Minibinder variants against a quercetin dioxygenase-like cupin

The binder covers a surface of strands and loops on a quercetin dioxygenase-like cupin family protein from Hyphomicrobiales, where aromatic and small nonpolar side chains lie among polar and acidic ones. The 83-residue minibinder meets it with its second and third helices and the loop between them. Every structure and outcome here reflects a computed view of the interface, and none is a laboratory measurement.

Target sequence: MYKYMKGSTHELASLEIAIKAMPDDPRVWVPQAPNVFFRPMFLNTMAGQWCNLLKVTRSGVLSKHVHPAPVFGLVLKGKWHYFEHDWMAEEGSFVFEPPGEIHTLNVPDDCDEMITFFNISGCMVYLDEDNKQIGYEDVFTKIDMCRAHYEKVGLGADYVDQFIR

Starting binder sequence: MSEVDRLFAEADRLINELVPDPTNRYHKFLKSLFNSFDSWIGVPDEEFVLPGTGLSKEEALIVELKQLISETREAAEKIAAAA

Co-folded model of the target and the binder:
Amino acid sequence: MYKYMKGSTHELASLEIAIKAMPDDPRVWVPQAPNVFFRPMFLNTMAGQWCNLLKVTRSGVLSKHVHPAPVFGLVLKGKWHYFEHDWMAEEGSFVFEPPGEIHTLNVPDDCDEMITFFNISGCMVYLDEDNKQIGYEDVFTKIDMCRAHYEKVGLGADYVDQFIR
Amino acid sequence: MSEVDRLFAEADRLINELVPDPTNRYHKFLKSLFNSFDSWIGVPDEEFVLPGTGLSKEEALIVELKQLISETREAAEKIAAAA
């Protein structure tokens, strides 16, 4: 029998985040590749996990990679699919990606812009044509990318701190 | 001609020879990728952003085009197996 517990957020607990997912300031979008941007929302340094929006505009490609941990997605706008799968992730689709799949994300030519919320654990490992590692991203490299970008665009390197937990 | 130029030419040739049907989902996927990598040529080297890999534009295009060629051959096999 579960009883409700009288209590509140302890002063040592991480602070909540309540933000507008679609930013009003376009400088908040951080370049990840040509025509590929992310918007940080939650950067969990304790668990090595992060939430962001991914925006892929026309001609954008998220290169071949693998996630060793699960990925969850919810499509907010547009559509996308992987070369490796027959399904299409369309607006309103929930996607669960099991650990260890190698894939390349494509936005079809009849789609000008795709925006998807992703909850990502662990890391992304970029692979070459022989499946050798050529790149790596995790919550810490995402923070570094944000700091460099936000400094460059005049929001300040510390702008990302509001999303770090 | 540069390695990148040779790989673009090879990828274009293989897509048209091995996966020629423009209504096929693999053809559309491969052509979309080809066009995307072609668009990278116009991005100035100092503005080219692939922070996860650290590759130069030329290095990245070589990797991506070799991958595209491999995917084109794989798509042809999948189409043949489904026929």
């Amino acid at each position: 029998m579960y009883k409700y517990m009288k209590g509140s957020t302890h002063e040592l607990a991480s602070l909540e985040i309540a933000i507008k997912a679609m930013p009003d300031d376009p400088r908040v979008w951080v370049p990840q590749a040509p025509n590929v941007f992310f918007r940080p929302m939650f950067l969990n340094t304790m668990a090595g996990q992060w939430c962001n929006l991914l925006k892929v505009t026309r001609s954008g490609v998220l290169s071949k990679h693998v996630h060793p941990a699960p990925v969850f997605g919810l499509v907010l706008k547009g559509k996308w699919h992987y070369f490796e799968h027959d399904w299409m992730a369309e607006e309103g689709s929930f996607v669960f990606e099991p650990p260890g799949e190698i894939h390349t994300l494509n936005v079809p030519d009849d789609c000008d812009e795709m925006i998807t919320f992703f909850n990502i654990s662990g890391c992304m490992v970029y692979l070459d044509e022989d499946n050798k590692q050529i790149g790596y991203e995790d919550v810490f490299t995402k923070i570094d990318m944000c700091r460099a970008h936000y400094e460059k665009v005049g929001l300040g390197a510390d702008y990302v701190d509001q999303f770090i937990r | 001609m540069s390695e990148v130029d040779r790989l673009f030419a090879e990828a274009d040739r293989l897509i048209n020879e091995l996966v020629p049907d423009p209504t096929n989902r693999y053809h559309k996927f491969l052509k979309s990728l080809f066009n995307s990598f072609d668009s990278w040529i116009g991005v100035p080297d100092e503005e080219f952003v692939l922070p996860g890999t650290g590759l130069s534009k030329e290095e990245a295009l070589i990797v991506e085009l070799k991958q595209l060629i491999s995917e084109t051959r794989e798509a042809a096999e999948k189409i043949a197996a489904a026929a």

Each round ranks a variant against the template, meaning the best design so far. All mutations are in the binder.

Round 1 makes W40F, which is predicted to weaken binding greatly. On helix 2, the tryptophan rests against target P34, and so does the phenylalanine. Elsewhere, binder P51 reaches target Q32 and binder E71 hydrogen-bonds to target T104, while binder T53 leaves target G135. These small shifts do not explain so large a loss. The starting design remains the template.

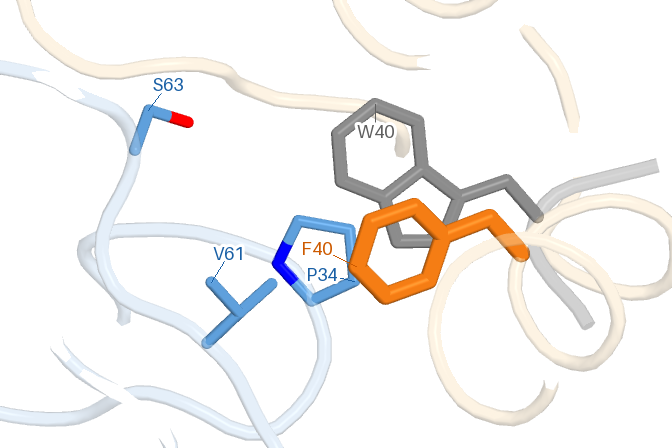
W40F beside target P34, V61 and S63, with the old side chain in gray, the new one in orange and target residues in blue. These views use one predicted model apiece and draw its polar contacts as dashes; some don't hold up in repeat predictions, and the text doesn't count them.

In round 2, with the template as the baseline, S36Q and T53S sharply lower predicted affinity. On helix 2, S36 hydrogen-bonds to the backbone of target S59; the longer glutamine bonds to the backbone of target P34 instead and lies along S59, G60 and V61. In the binder loop, T53 fits against target Y126, I134 and G135, whereas serine, a methyl group smaller, only grazes the last two. Either change could be costly, and neither is kept.

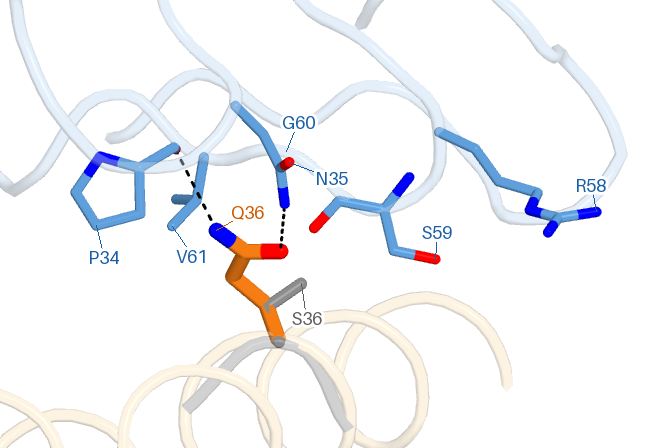
S36Q among target P34, S59, G60 and V61.

Round 3 pairs F29Q with W40V: likely a far poorer binder than the template, by prediction. In the template, F29 of helix 2 nestles among target H81, Y82, F83 and N106, and W40 covers target P34. The variant cannot be placed reliably on the target, so its contacts are unknown. Removing two large aromatic side chains plausibly takes away too much packing surface, and both mutations are dropped.

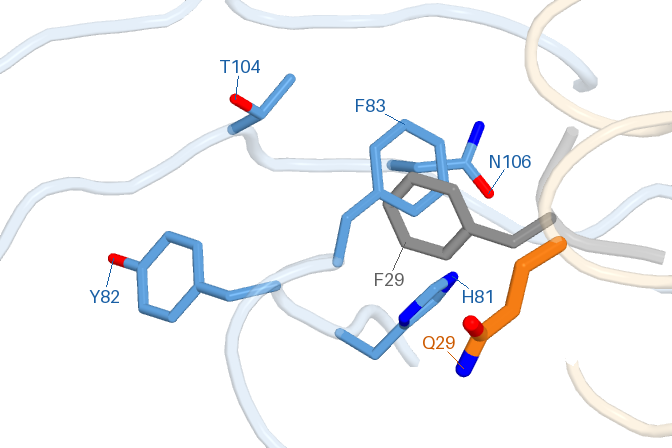
F29Q with target H81, Y82, F83, T104 and N106.

The way I see round 4, F37A with L55M is a predicted loss for binding. F37 on helix 2 leans on target V61, but alanine finds no lasting partner. At loop position 55, leucine and methionine alike just brush target I134. Binder S36 and L50 also lose their packing against target S59 and A33, respectively, although binder P51 gains target Q32. Lost bulk at 37 seems the likelier cause. The template stands.

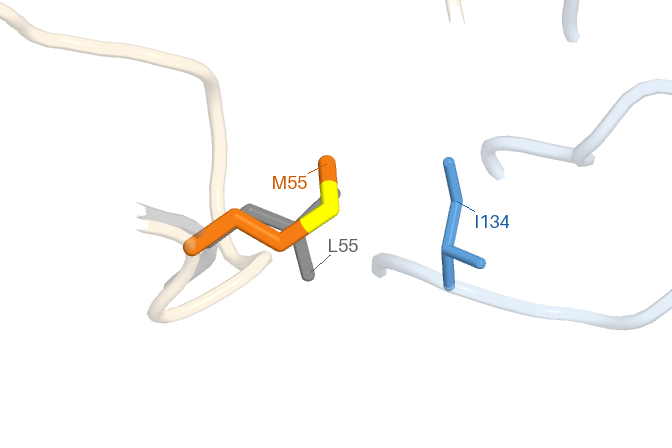
L55M near target I134.

Round 5 makes L33R, which is predicted to strengthen binding. The leucine on helix 2 touches target V61, while the arginine extends to target T104 and N106. Binder F29 adds target T104, and binder Q67 meets target E129 but gives up its hydrogen bond to target K64; binder T53 slips off target G135. A long side chain with a polar tip probably suits these polar strand residues better than leucine does. R33 enters the template.

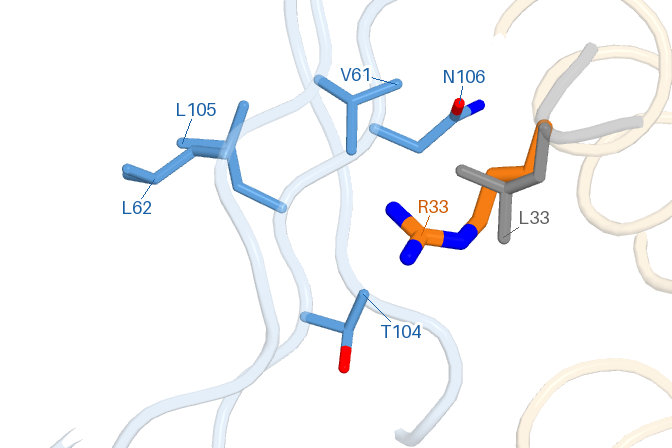
L33R among target V61, L62, T104, L105 and N106.

Against that new baseline, F37L and E71Q in round 6 raise predicted affinity. Leucine at 37 preserves the contact with target V61 that alanine lacks. On helix 3, glutamine at 71 stays against target F83 and adds a hydrogen bond to target T104. It also removes a negative charge that lies near target E84 in the starting design, which may help. Binder R33 gains a hydrogen bond to the backbone of target L62. The credit cannot be divided, and both mutations carry forward.

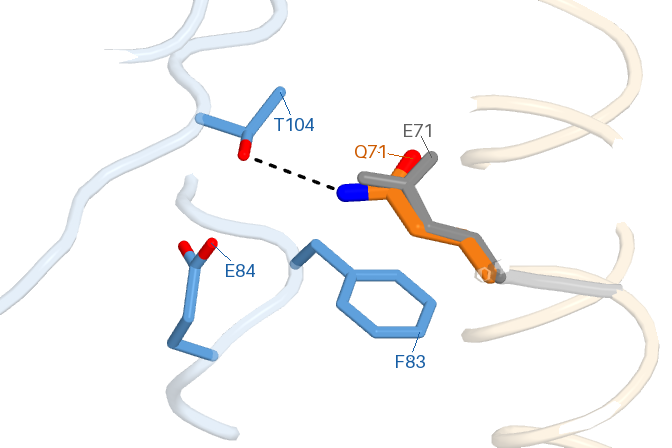
E71Q beside target F83, E84 and T104.

Round 7 brings R33A and Q71M: expected to be a poorer binder than the template. R33 hydrogen-bonds to the backbone of target L62 and L105 and lies against T104, whereas alanine scarcely reaches target V61 and N106. Methionine at 71 touches target F83 and T104 without the glutamine's hydrogen bond. Binder L37 and W40 both come away from target V61, and binder T53 from target I134, despite small gains elsewhere. Losing the arginine's backbone bonds is a plausible cause, though it is not tested alone. Neither mutation stays.

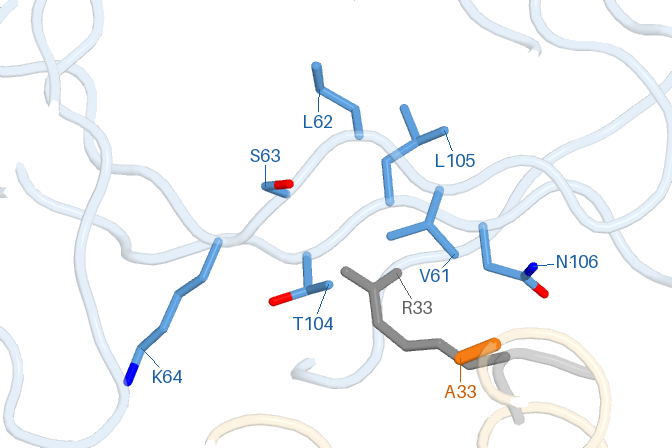
R33A with target V61, L62, T104, L105 and N106.

As I read round 8, T53S alone is a loss for modelled binding. The threonine sits against target Y126 and I134; serine loses Y126 and only skims target I134 and G135. Both side chains carry a hydroxyl, so the methyl group appears to be what this largely nonpolar patch favors. That suggests T53S accounts for some of the loss in round 2. The template keeps T53.

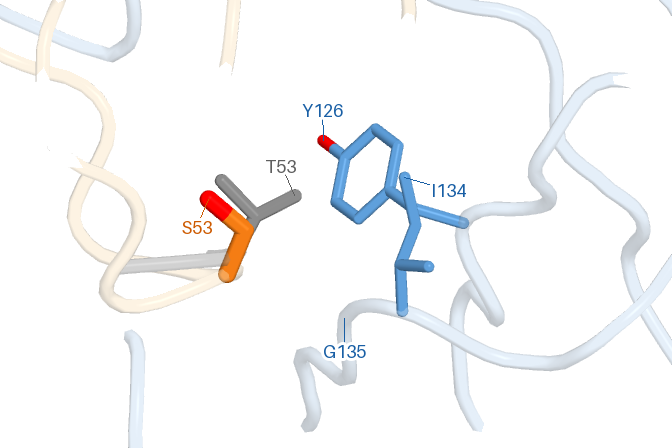
T53S next to target I134 and G135.

Round 9 combines W40L and Q67V, which are predicted to strengthen binding. The tryptophan spans target P34 and V61, and leucine retains only V61, but binder L50 now touches P34 and binder S39 hydrogen-bonds to target S59. On helix 3, valine at 67 keeps the glutamine's contacts with target K64 and E129 and adds D128, perhaps by fitting against the carbon portions of these charged side chains. Given round 1, a smaller residue at 40 is no general recipe: leucine's shape may suit the site, or the valine may offset a cost. Both join the template.

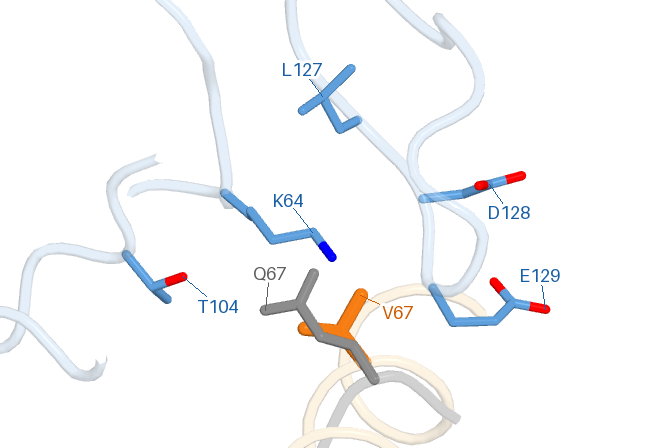
Q67V among target K64, D128 and E129.

Relative to this template, L30M and S39D in round 10 keep predicted affinity near baseline. On helix 2, methionine at 30 settles against target F83, which the leucine hardly reaches. Aspartate at 39 keeps the serine's hydrogen bond to target S59 and adds some packing there, and binder S32 gains a bond to the backbone of target D109. The extra contacts bring no clear benefit, and the template is unchanged.

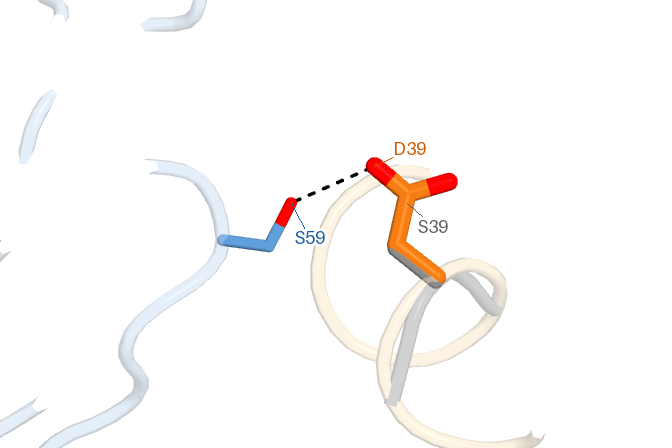
S39D beside target S59.

Round 11 tries F48V with S70Y: likely on par with the template, as modelled. In the loop, valine keeps only a trace of the phenylalanine's contact with target P34. Binder L40 shifts from target V61 to P34 while binder E64 picks up V61, which may compensate. On helix 3, position 70 stays at the fringe of target E129 as either serine or tyrosine. Neither mutation is adopted.

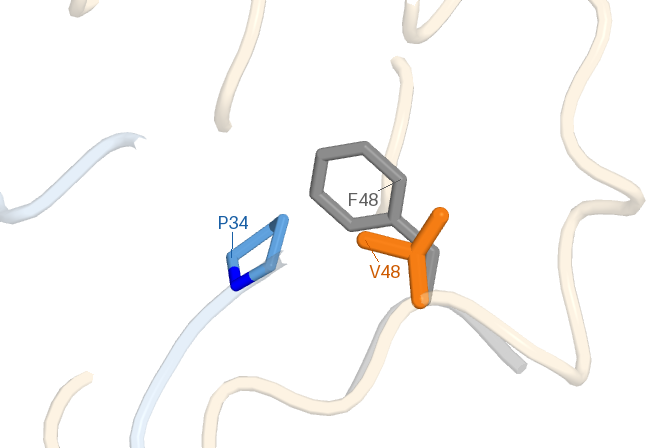
F48V near target P34.

To my eye, Q71L in round 12 is a non-event for predicted binding. Leucine touches target F83 and T104 but cannot make the glutamine's hydrogen bond, and binder R33 loses its packing against T104. The bond from position 71 therefore looks dispensable when a nonpolar side chain fills the same space. Q71 stays.

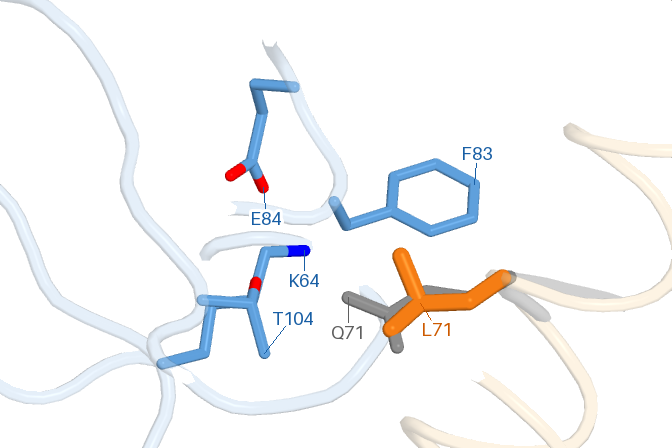
Q71L with target K64, F83, E84 and T104.

Round 13 makes R33L and E64Q, which are expected to weaken binding. Leucine at 33 returns to target V61, giving up the arginine's bonds to the backbone of target L62 and L105 and its contact with T104. On helix 3, glutamine at 64 retains the glutamate's hydrogen bond to target S63 but not its packing. Round 5 points to the lost arginine as a cause, though E64Q may contribute. Both are set aside.

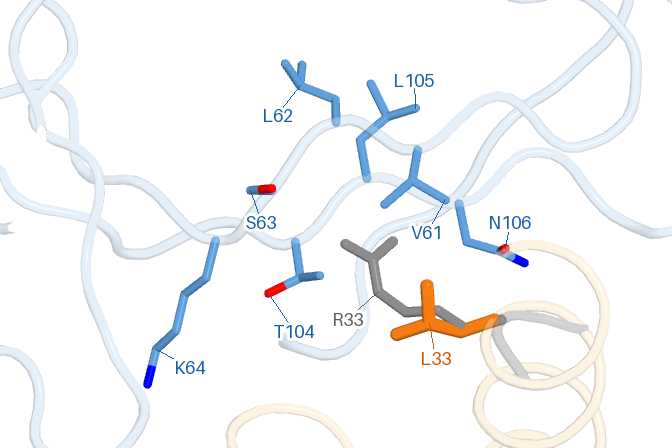
R33L among target V61, L62, T104 and L105.

With the template as the baseline, S32N and Q71R in round 14 lower computed affinity. On helix 2, S32 hydrogen-bonds to target N106, D109 and the backbone of V107, and asparagine loses the D109 bond. Arginine at 71 keeps the glutamine's contacts and forms a salt bridge with target E84, but brings its positive charge close to target K64. Binder R25, F29 and R33 also lose contacts with the target's F83 backbone, Y82 and T104, respectively. Repulsion, a poorer fit at 32, or both may outweigh the salt bridge. The template holds.

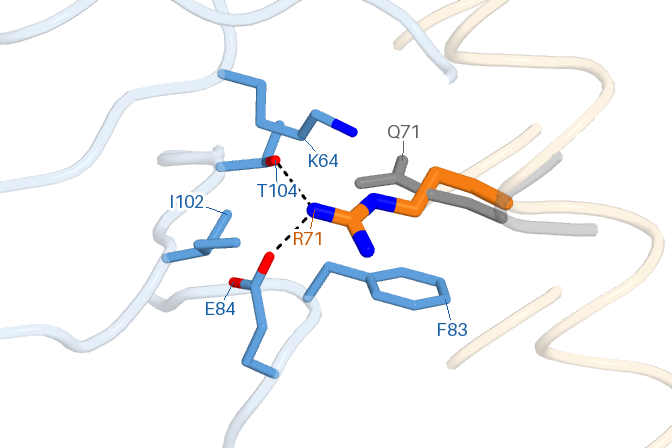
Q71R beside target K64, F83, E84 and T104.

Round 15 makes E74I: predicted to be about level with the template. Glutamate and isoleucine both rest on target F83 from helix 3, which suggests that this contact has little need of the charge. E74 is retained.

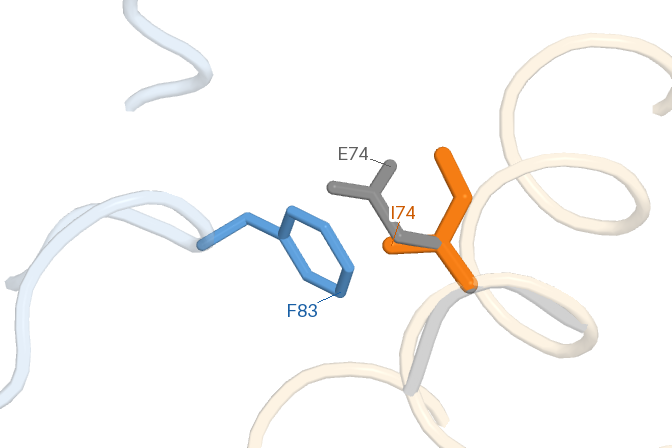
E74I next to target F83.

The best design overall is the template from round 9, carrying L33R, F37L, W40L, Q67V and E71Q. It is predicted to bind far better than the starting design, and its interface is modelled with confidence.

Final binder sequence: MSEVDRLFAEADRLINELVPDPTNRYHKFLKSRFNSLDSLIGVPDEEFVLPGTGLSKEEALIVELKVLISQTREAAEKIAAAA

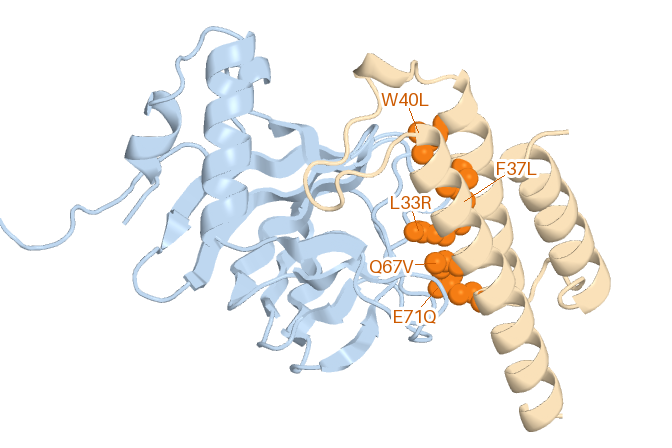
The whole final complex, with the target in pale blue, the binder in pale orange and the side chains that differ from the start as orange spheres.

The predictions favor a helix 2 that combines packing with hydrogen bonds to the target backbone. The clearest preference is arginine at binder position 33, reaching target L62 and L105. The best design also keeps aromatic Y26 and F29 against target F83, R25 at the target's F83 to D86 loop, and a small polar S32 by target N106 and D109, although none of these is tested alone. Leucines at binder positions 37 and 40 cover target V61. In the binder loop, G52 bonds to the backbone of target Y136, and threonine is favored at 53 against target Y126 and I134.

On helix 3, the predictions favor designs with a compact valine at 67 and an uncharged glutamine or leucine at 71, near the oppositely charged target K64 and E84. Binder positions 30, 39, 48, 70 and 74 tolerate the substitutions tried. The changes to avoid are serine at 53, phenylalanine at 40 and loss of the arginine at 33. On the weaker evidence of paired mutations, the predictions also discourage glutamine at 29 or 36, asparagine at 32, alanine at 37, valine at 40 and a charge at 71.